Scientist: The target is the molybdenum-pterin-binding protein MopA from Alphaproteobacteria: MTKMRLTIRLDANGNPLLGHGKIRLLEQIGETGSISAAARAMGMSYRRAWLLVEAMNTAFTHPLVSARPGGGGGAGLSPEGEAVLRLYREIEDAARAAAAGPLETLAGMCSSPP

The starting design is a 71-residue minibinder: SNAILTREQFRAIFEQFLDLMDALEAKYVGGPNGSEEQMEKFYEDLSRQIRKHIKHRALRDKFLRFVRFLK

This is the structural model for those sequences.
């Protein structure tokens, strides 16, 4: 049976806003407290992590990722970052529930793997 | 300097920063278990290289802020 995964990309004003990679990075930053640790957990280069954080913090009125005060550095999700993550997951869940029937039909139309 | 940059000049400085970060990541951050000592050397050297090679003041400050976030 074909395994189906629904991934959702949100564009704003014709430009990429949020998607699977950015959301996973937000989750990992929230869990690890560090952009470098989040990147390593995802097998992501620090270049890629920087570009994604910069894009998100530019795209929203308030930064989604903020530095934590104190010695040694660190990062975390701002209240806005937490809200964005929560809202994206709600959208994802609603879309997946609504698409279940069509997804099952499409899975039946796929070629069998070798 | 703090000169107003053309699009091409901005891109060149931006790519210089990204190349520097890639090179130092390769030098200090091995595998998934890089040591705390090696990470500290990475952050120190990256900050030093930014200050040394990135002459545009506003972009230099922006890149140094990211080093703090990366930690």
């Amino acid at each position: 049976m074909t395994k189906m995964r629904l991934t959702i990309r949100l564009d704003a004003n014709g430009n990429p806003l949020l998607g699977h990679g950015k959301i996973r990075l937000l989750e990992q930053i929230g869990e690890t407290g560090s952009i470098s640790a989040a990147a390593r957990a995802m097998g992501m280069s620090y270049r890629r992590a920087w570009l994604l954080v910069e894009a998100m913090n530019t795209a929203f009125t308030h930064p989604l990722v903020s530095a934590r005060p104190g010695g040694g550095g660190g990062a975390g999700l701002s209240p806005e970052g937490e809200a964005v993550l929560r809202l994206y997951r709600e959208i994802e869940d609603a879309a997946r529930a609504a698409a279940a029937g069509p997804l099952e039909t499409l899975a039946g139309m796929c070629s069998s793997p070798p | 300097s703090n000169a107003i940059l053309t699009r091409e000049q901005f891109r060149a400085i931006f790519e210089q920063f990204l190349d520097l970060m890639d090179a130092l990541e390769a030098k200090y951050v091995g595998g998934p278990n890089g040591s705390e000592e090696q990470m500290e050397k990475f952050y120190e050297d990256l900050s030093r290289q930014i200050r040394k090679h990135i002459k545009h003041r506003a972009l230099r400050d922006k890149f140094l802020r990211f080093v703090r976030f990366l930690k």

Where do they meet?

Colleague: The site centers on a target helix bearing Tyr46, Arg47 and Trp50. The binder's first helix surrounds target Arg47 with Glu15, Asp19 and Asp22. Binder Phe14, Phe17, Leu18, Phe63 and Phe66 gather around target Trp50, while residues from the first two helices cover target Tyr46. The end of the third helix reaches target Ile35, Ser36 and a nearby strand. These structures are models, so every effect on binding drawn from them is a prediction rather than a measurement.

Scientist: What does the binder swap Leu70→Trp do, at the end of the third helix?

Colleague: Predicted affinity is about the same. Leucine rests against target Ile35, Ser36 and Tyr46, with its backbone hydrogen-bonded to Ser36. Tryptophan gives up Ser36 but reaches target Ala49 and Trp50, so the added packing may offset the lost bonds. The starting design remains the parent, the best so far and the basis for the next candidate.

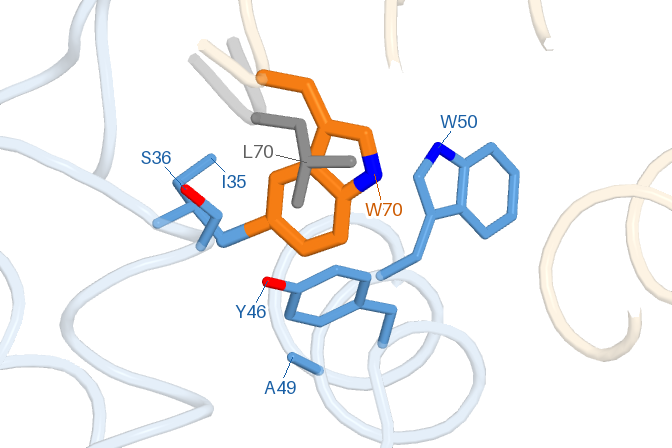
Leu70→Trp beside target Ile35, Ser36, Tyr46 and Trp50, with the old side chain gray, the new one orange and target residues blue. These views use one predicted model apiece and draw its polar contacts as dashes; a bond that most other predictions lack is treated as absent in the text.

Scientist: And Lys71→Thr, next door?

Colleague: Predicted affinity falls. The terminal lysine hydrogen-bonds to target Ser34 through its backbone. The threonine candidate cannot be placed reliably on the target, so its contacts offer no explanation.

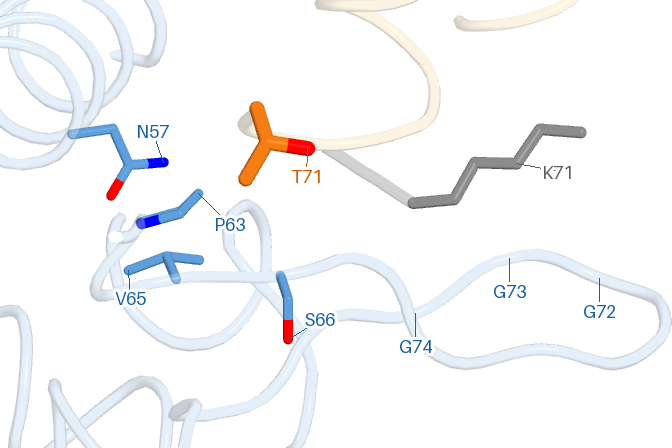
Lys71→Thr, laid onto the parent's pose, with target Val65, Ser66 and Gly72 to Gly74.

Scientist: How about Phe69→Met, in the third helix?

Colleague: Predicted affinity rises sharply, and this candidate becomes the parent. Phenylalanine touches target Ile35 and Ala67. Methionine keeps both, adds the strand residues Val65, Ser66 and Ala75, and forms a backbone hydrogen bond with Ile35. Its flexible chain probably follows this surface better than a rigid ring, outweighing losses such as the bond from binder Lys71 to target Ser34.

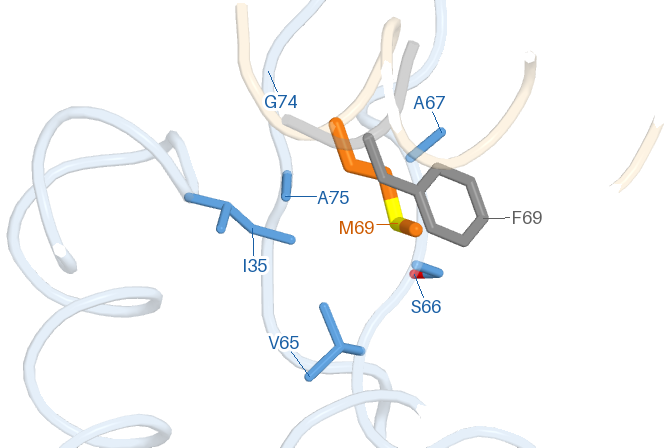
Phe69→Met with target Ile35, Val65, Ser66, Ala67 and Ala75.

Scientist: What happens with Glu15→Gln/Arg68→Gln/Leu70→Gln?

Colleague: Together they are expected to reduce affinity greatly. In the parent, Glu15 forms a salt bridge with target Arg47, Arg68 has a backbone bond to target Gly74, and Leu70 lies against target Ile35, Ser36 and Tyr46. Losing a charge and a nonpolar side chain could both matter, but the candidate's placement is too uncertain to say.

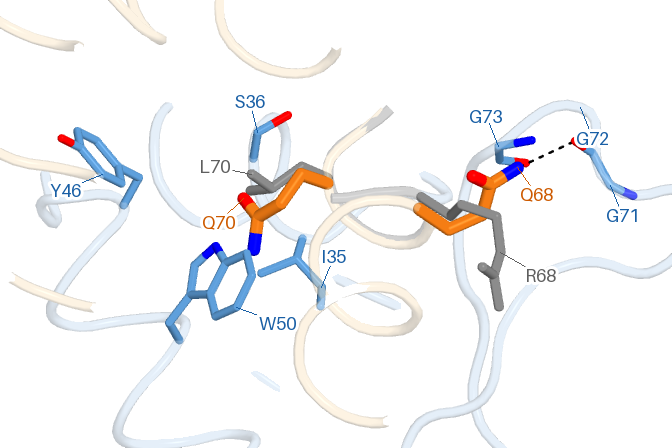
Arg68→Gln/Leu70→Gln with target Ile35, Ser36, Tyr46 and Gly71 to Gly73.

Scientist: And Leu70→Glu alone?

Colleague: Predicted affinity is far lower. No dependable binding arrangement emerges, though a charged carboxylate seems a poor replacement for leucine beside target Ile35 and Tyr46.

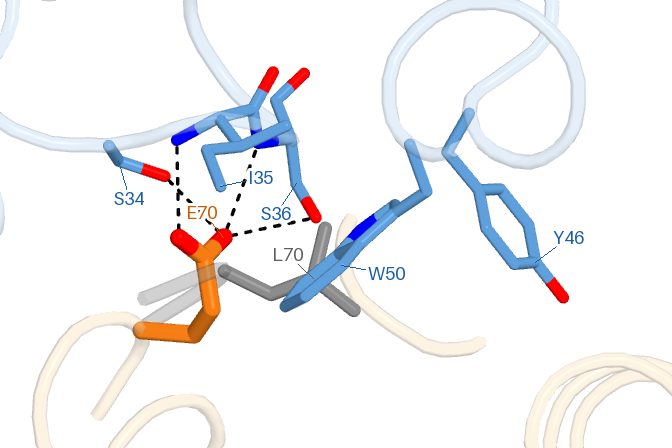
Leu70→Glu with target Ser34, Ile35, Ser36, Tyr46 and Trp50.

Scientist: What about Val29→Leu/Met39→Tyr/Leu70→Met, one in each helix?

Colleague: Predicted affinity falls steeply. Binder positions 29 and 70 keep their contacts, and Tyr39 reaches target Arg40 and hydrogen-bonds to target Tyr46, which Met39 only grazes. However, binder Leu18 loses target Trp50, and binder Glu25 loses its bond to the Tyr46 backbone. The added bulk may unseat the first helix, though no single swap can be blamed.

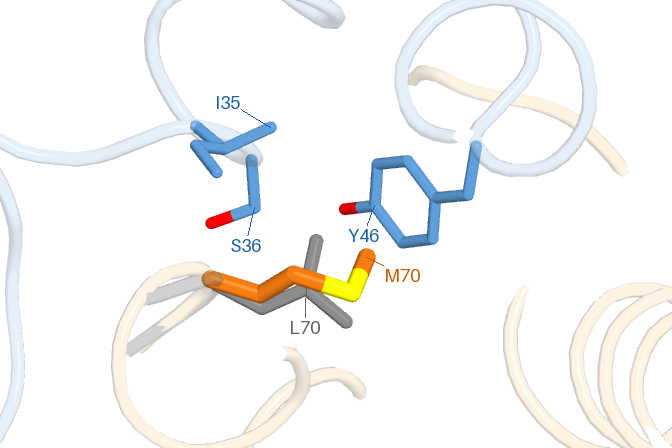
Leu70→Met with target Ile35, Ser36 and Tyr46.

Scientist: What does Met39→Phe do by itself?

Colleague: It is expected to reduce affinity. From the second helix, the ring makes fuller contact with target Ser36 and Tyr46 than methionine does, while binder Met69 loses target Val65. An aromatic group here may disturb the fit elsewhere, which would also agree with the tyrosine candidate.

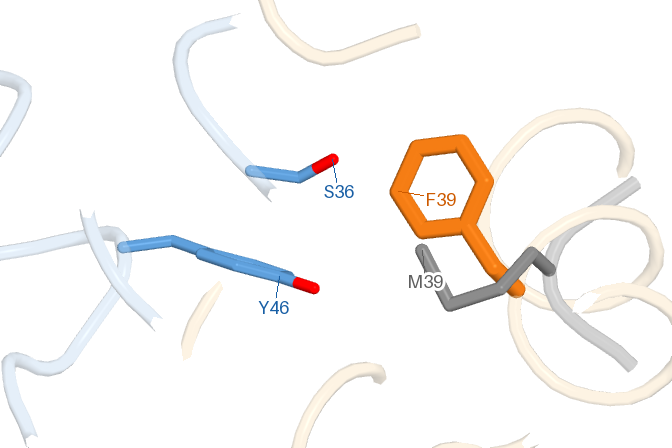
Met39→Phe beside target Ser36 and Tyr46.

Scientist: How does Glu15→Gln/Lys62→Phe/Phe63→Val fare?

Colleague: Its predicted affinity is much lower. The swaps remove charges that pair with target Arg47 and Glu54, along with a ring that lies against target Trp50. Any of these could contribute, and the modeled complex is too doubtful to show what replaces them.

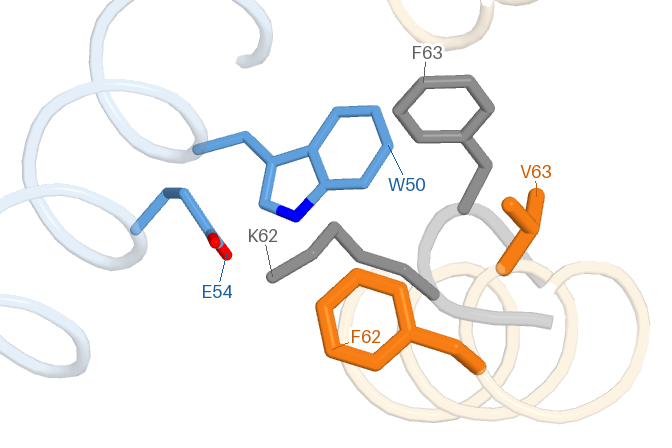
Lys62→Phe/Phe63→Val with target Trp50 and Glu54.

Scientist: And Phe17→Arg/Glu25→Asp/Arg68→Glu?

Colleague: Predicted affinity falls a long way. Binder Arg17 abandons phenylalanine's contact with target Trp50. Asp25 still bonds to target Tyr46, but no longer to its backbone, and Glu68 adds a bond to target Gly73. Binder Asp22 also loses its salt bridge to target Arg47. The new polar contacts apparently cannot repay the losses at the center of the site.

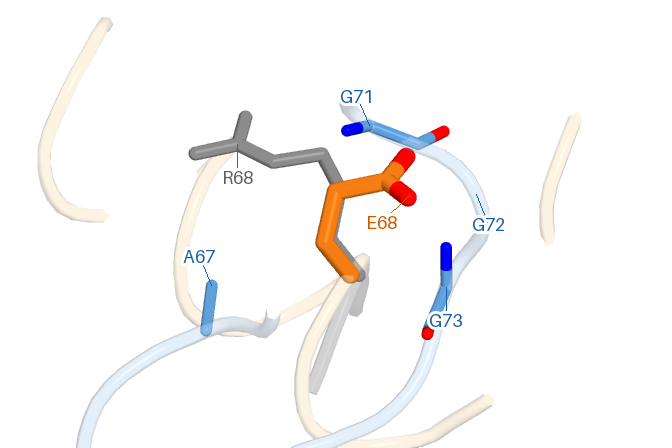
Arg68→Glu with target Ala67 and Gly71 to Gly73.

Scientist: What about Gly34→Pro, in the loop between the first two helices?

Colleague: Predicted affinity is higher, so this is the new parent. Glycine has no lasting contact with the target, whereas proline leans against target Arg40. Binder Met21 also regains target Arg47, although a few contacts elsewhere lapse. The benefit plausibly comes from giving the loop a side chain that can meet the arginine.

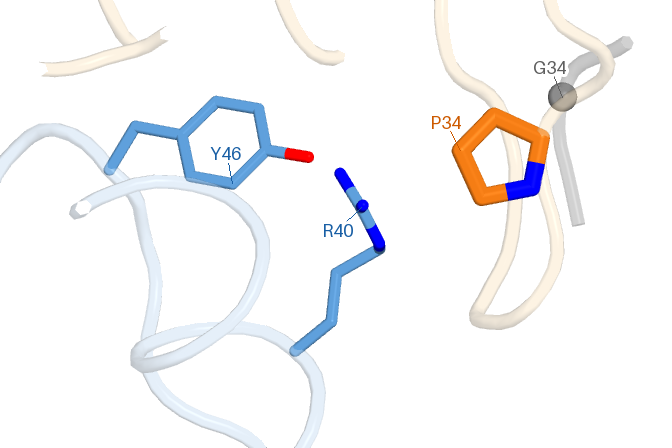
Gly34→Pro with target Arg40 and Tyr46.

Scientist: What comes of Phe10→Arg/Phe14→Ile/Arg65→Thr?

Colleague: The combination is expected to enhance affinity, and all three swaps pass into the parent. Binder Phe10 sits against target Glu54, and Phe14 against target Trp50, Leu51 and Glu54. Their replacements only brush Glu54 and Trp50, respectively. Thr65 skims target Ala67, where arginine has no steady partner, and binder Leu70 recovers contact with target Tyr46. These mostly lighter contacts don't explain the gain, and no one swap can take the credit.

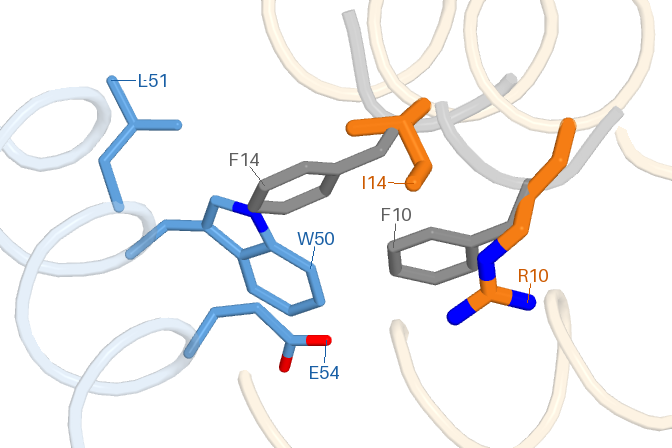
Phe10→Arg/Phe14→Ile with target Trp50, Leu51 and Glu54.

Scientist: Back in the loop, what does Pro34→Trp do?

Colleague: Predicted affinity hardly moves, and proline stays. Both residues lie against target Arg40, which suggests that this contact matters more than proline's particular stiffness.

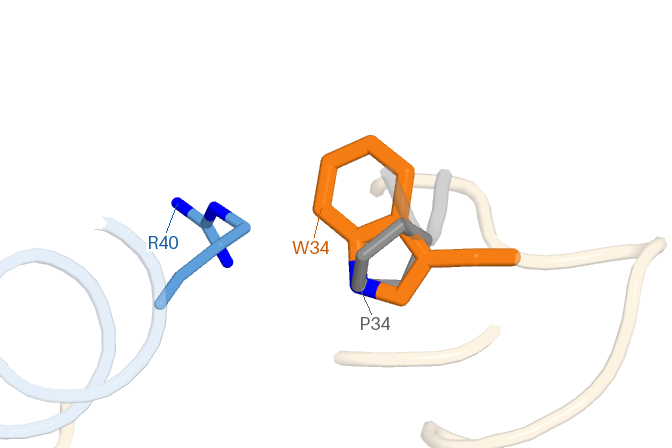
Pro34→Trp beside target Arg40.

Scientist: And Leu18→Phe/Glu25→Pro/Arg68→Lys?

Colleague: Predicted affinity is far lower. Binder Phe18 adds target Leu51 to leucine's contacts, and Lys68 keeps the backbone bond to target Gly74. But Pro25 loses glutamate's hold on target Tyr46, and binder Asp19 loses its salt bridge to target Arg47. Proline may distort the first helix, though the larger ring could also shift it.

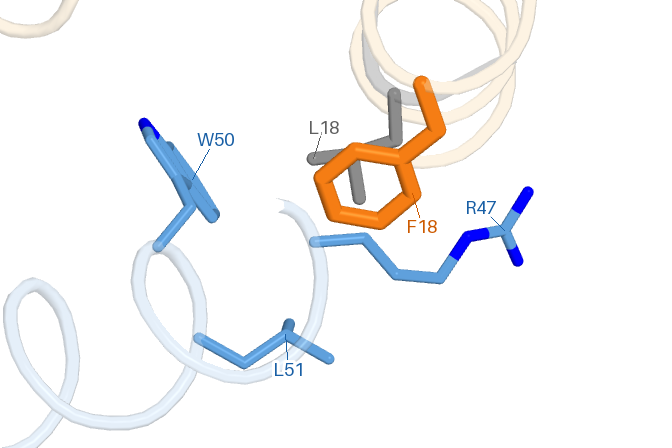
Leu18→Phe with target Arg47, Trp50 and Leu51.

Scientist: How about Thr65→Ile, in the third helix?

Colleague: Predicted affinity is essentially unchanged, so the parent keeps threonine. Either side chain only grazes target Ala67, probably too lightly for its polarity to matter.

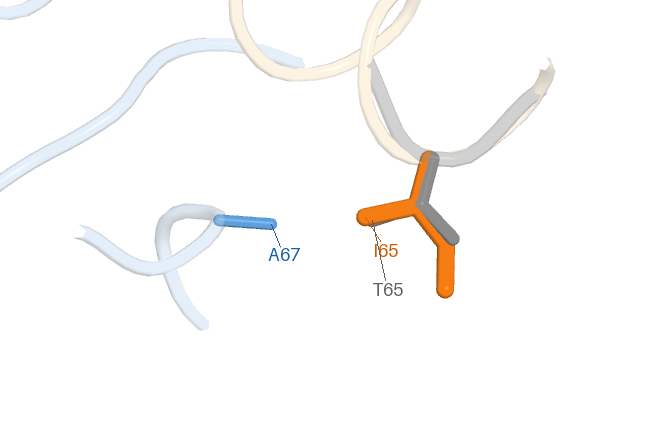
Thr65→Ile beside target Ala67.

Scientist: What happens with Phe63→Ile/Phe66→Asp/Met69→Leu?

Colleague: This set is expected to reduce affinity substantially. Binder Ile63 no longer reaches target Trp50, and Leu69 loses methionine's packing against target Ile35. Asp66 hydrogen-bonds to Trp50, but gives up Ile35 and puts a negative charge near target Glu54. Thinner nonpolar cover and charge repulsion are both plausible causes.

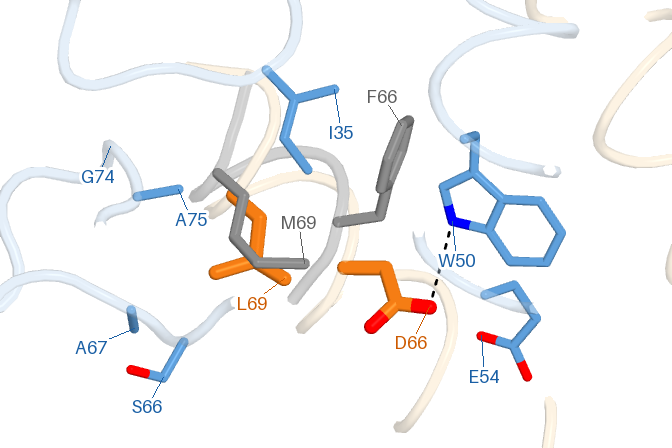
Phe66→Asp/Met69→Leu with target Ile35, Trp50, Glu54, Ala67 and Ala75.

Scientist: What does Leu70→Glu do in the current parent?

Colleague: Predicted affinity again falls sharply. Glutamate hydrogen-bonds to target Ser34, Ile35 and Ser36, but lacks leucine's contact with target Tyr46. Binder Arg68 and Met69 also lose their backbone bonds to target Gly74 and Ile35. Satisfying the carboxylate seems to pull the helix end out of position.

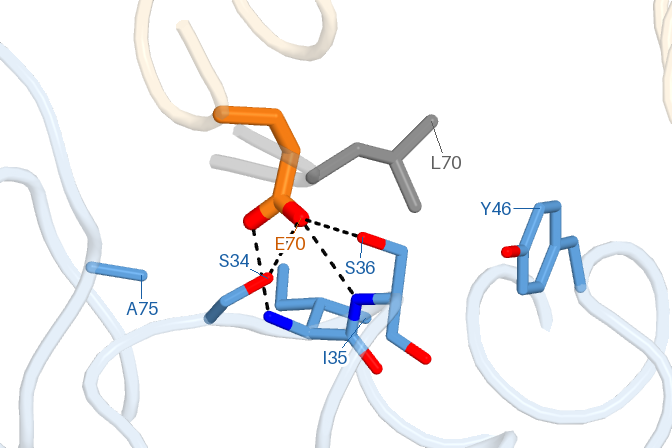
Leu70→Glu with target Ser34, Ile35, Ser36, Tyr46 and Ala75.

Scientist: And Lys62→Val?

Colleague: Predicted affinity holds roughly level, and lysine is retained. Valine loses the salt bridge to target Glu54 and makes no steady contact in its place, so that charge pair appears to contribute little.

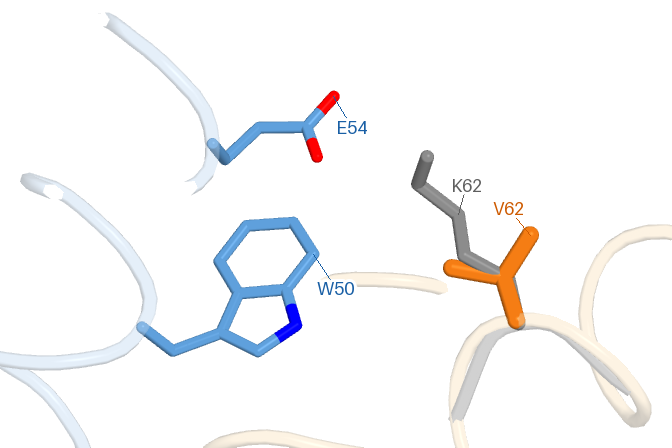
Lys62→Val with target Trp50 and Glu54.

Scientist: What about Met69→Asp?

Colleague: Predicted affinity is lower. Aspartate keeps the backbone bond to target Ile35 and still touches Ile35 and Ala75, but loses target Ser66 and Ala67. A short, charged side chain probably covers that strand less well than methionine.

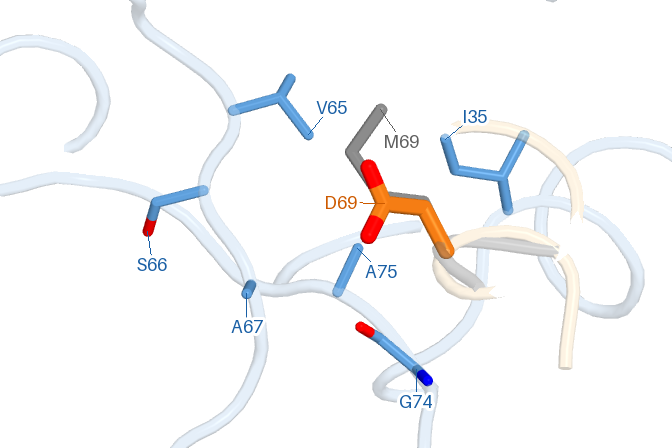
Met69→Asp with target Ile35, Ser66, Ala67 and Ala75.

Scientist: Which candidate comes out best overall?

Colleague: The one carrying Phe10→Arg/Phe14→Ile/Gly34→Pro/Arg65→Thr/Phe69→Met. Its predicted affinity is far higher than the starting design's, and its interface is modeled with confidence.

Its sequence is: SNAILTREQRRAIIEQFLDLMDALEAKYVGGPNPSEEQMEKFYEDLSRQIRKHIKHRALRDKFLTFVRMLK

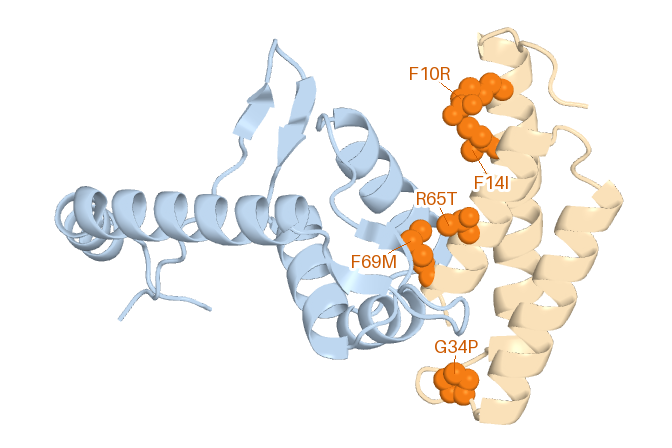
The final complex, with the target pale blue, the binder pale orange and side chains that differ from the start as orange spheres.

Scientist: So what does this target want from a binder?

Colleague: The predictions favor a flexible, nonpolar methionine at binder position 69, spanning target Ile35 and the neighboring strands. Position 70 suits leucine and tolerates tryptophan, and in the best design the backbone of positions 68 to 70 bonds to target Gly74, Ile35 and Ser36. At binder position 34, either proline or tryptophan supplies a surface for target Arg40.

They also favor keeping binder Phe17, Leu18, Phe63 and Phe66 around target Trp50, acidic side chains at 15, 19 and 22 around target Arg47, and binder Met21, Glu25 and Phe42 against target Tyr46. That advice rests on contacts and combined swaps, so each residue's share is uncertain. Binder positions 62 and 65 look more forgiving.

The predictions argue against acidic side chains at binder positions 69 and 70, an aromatic ring at 39 and threonine at 71. More tentatively, they disfavor aspartate at 66, proline at 25 and stripping away the rings at 17 and 63.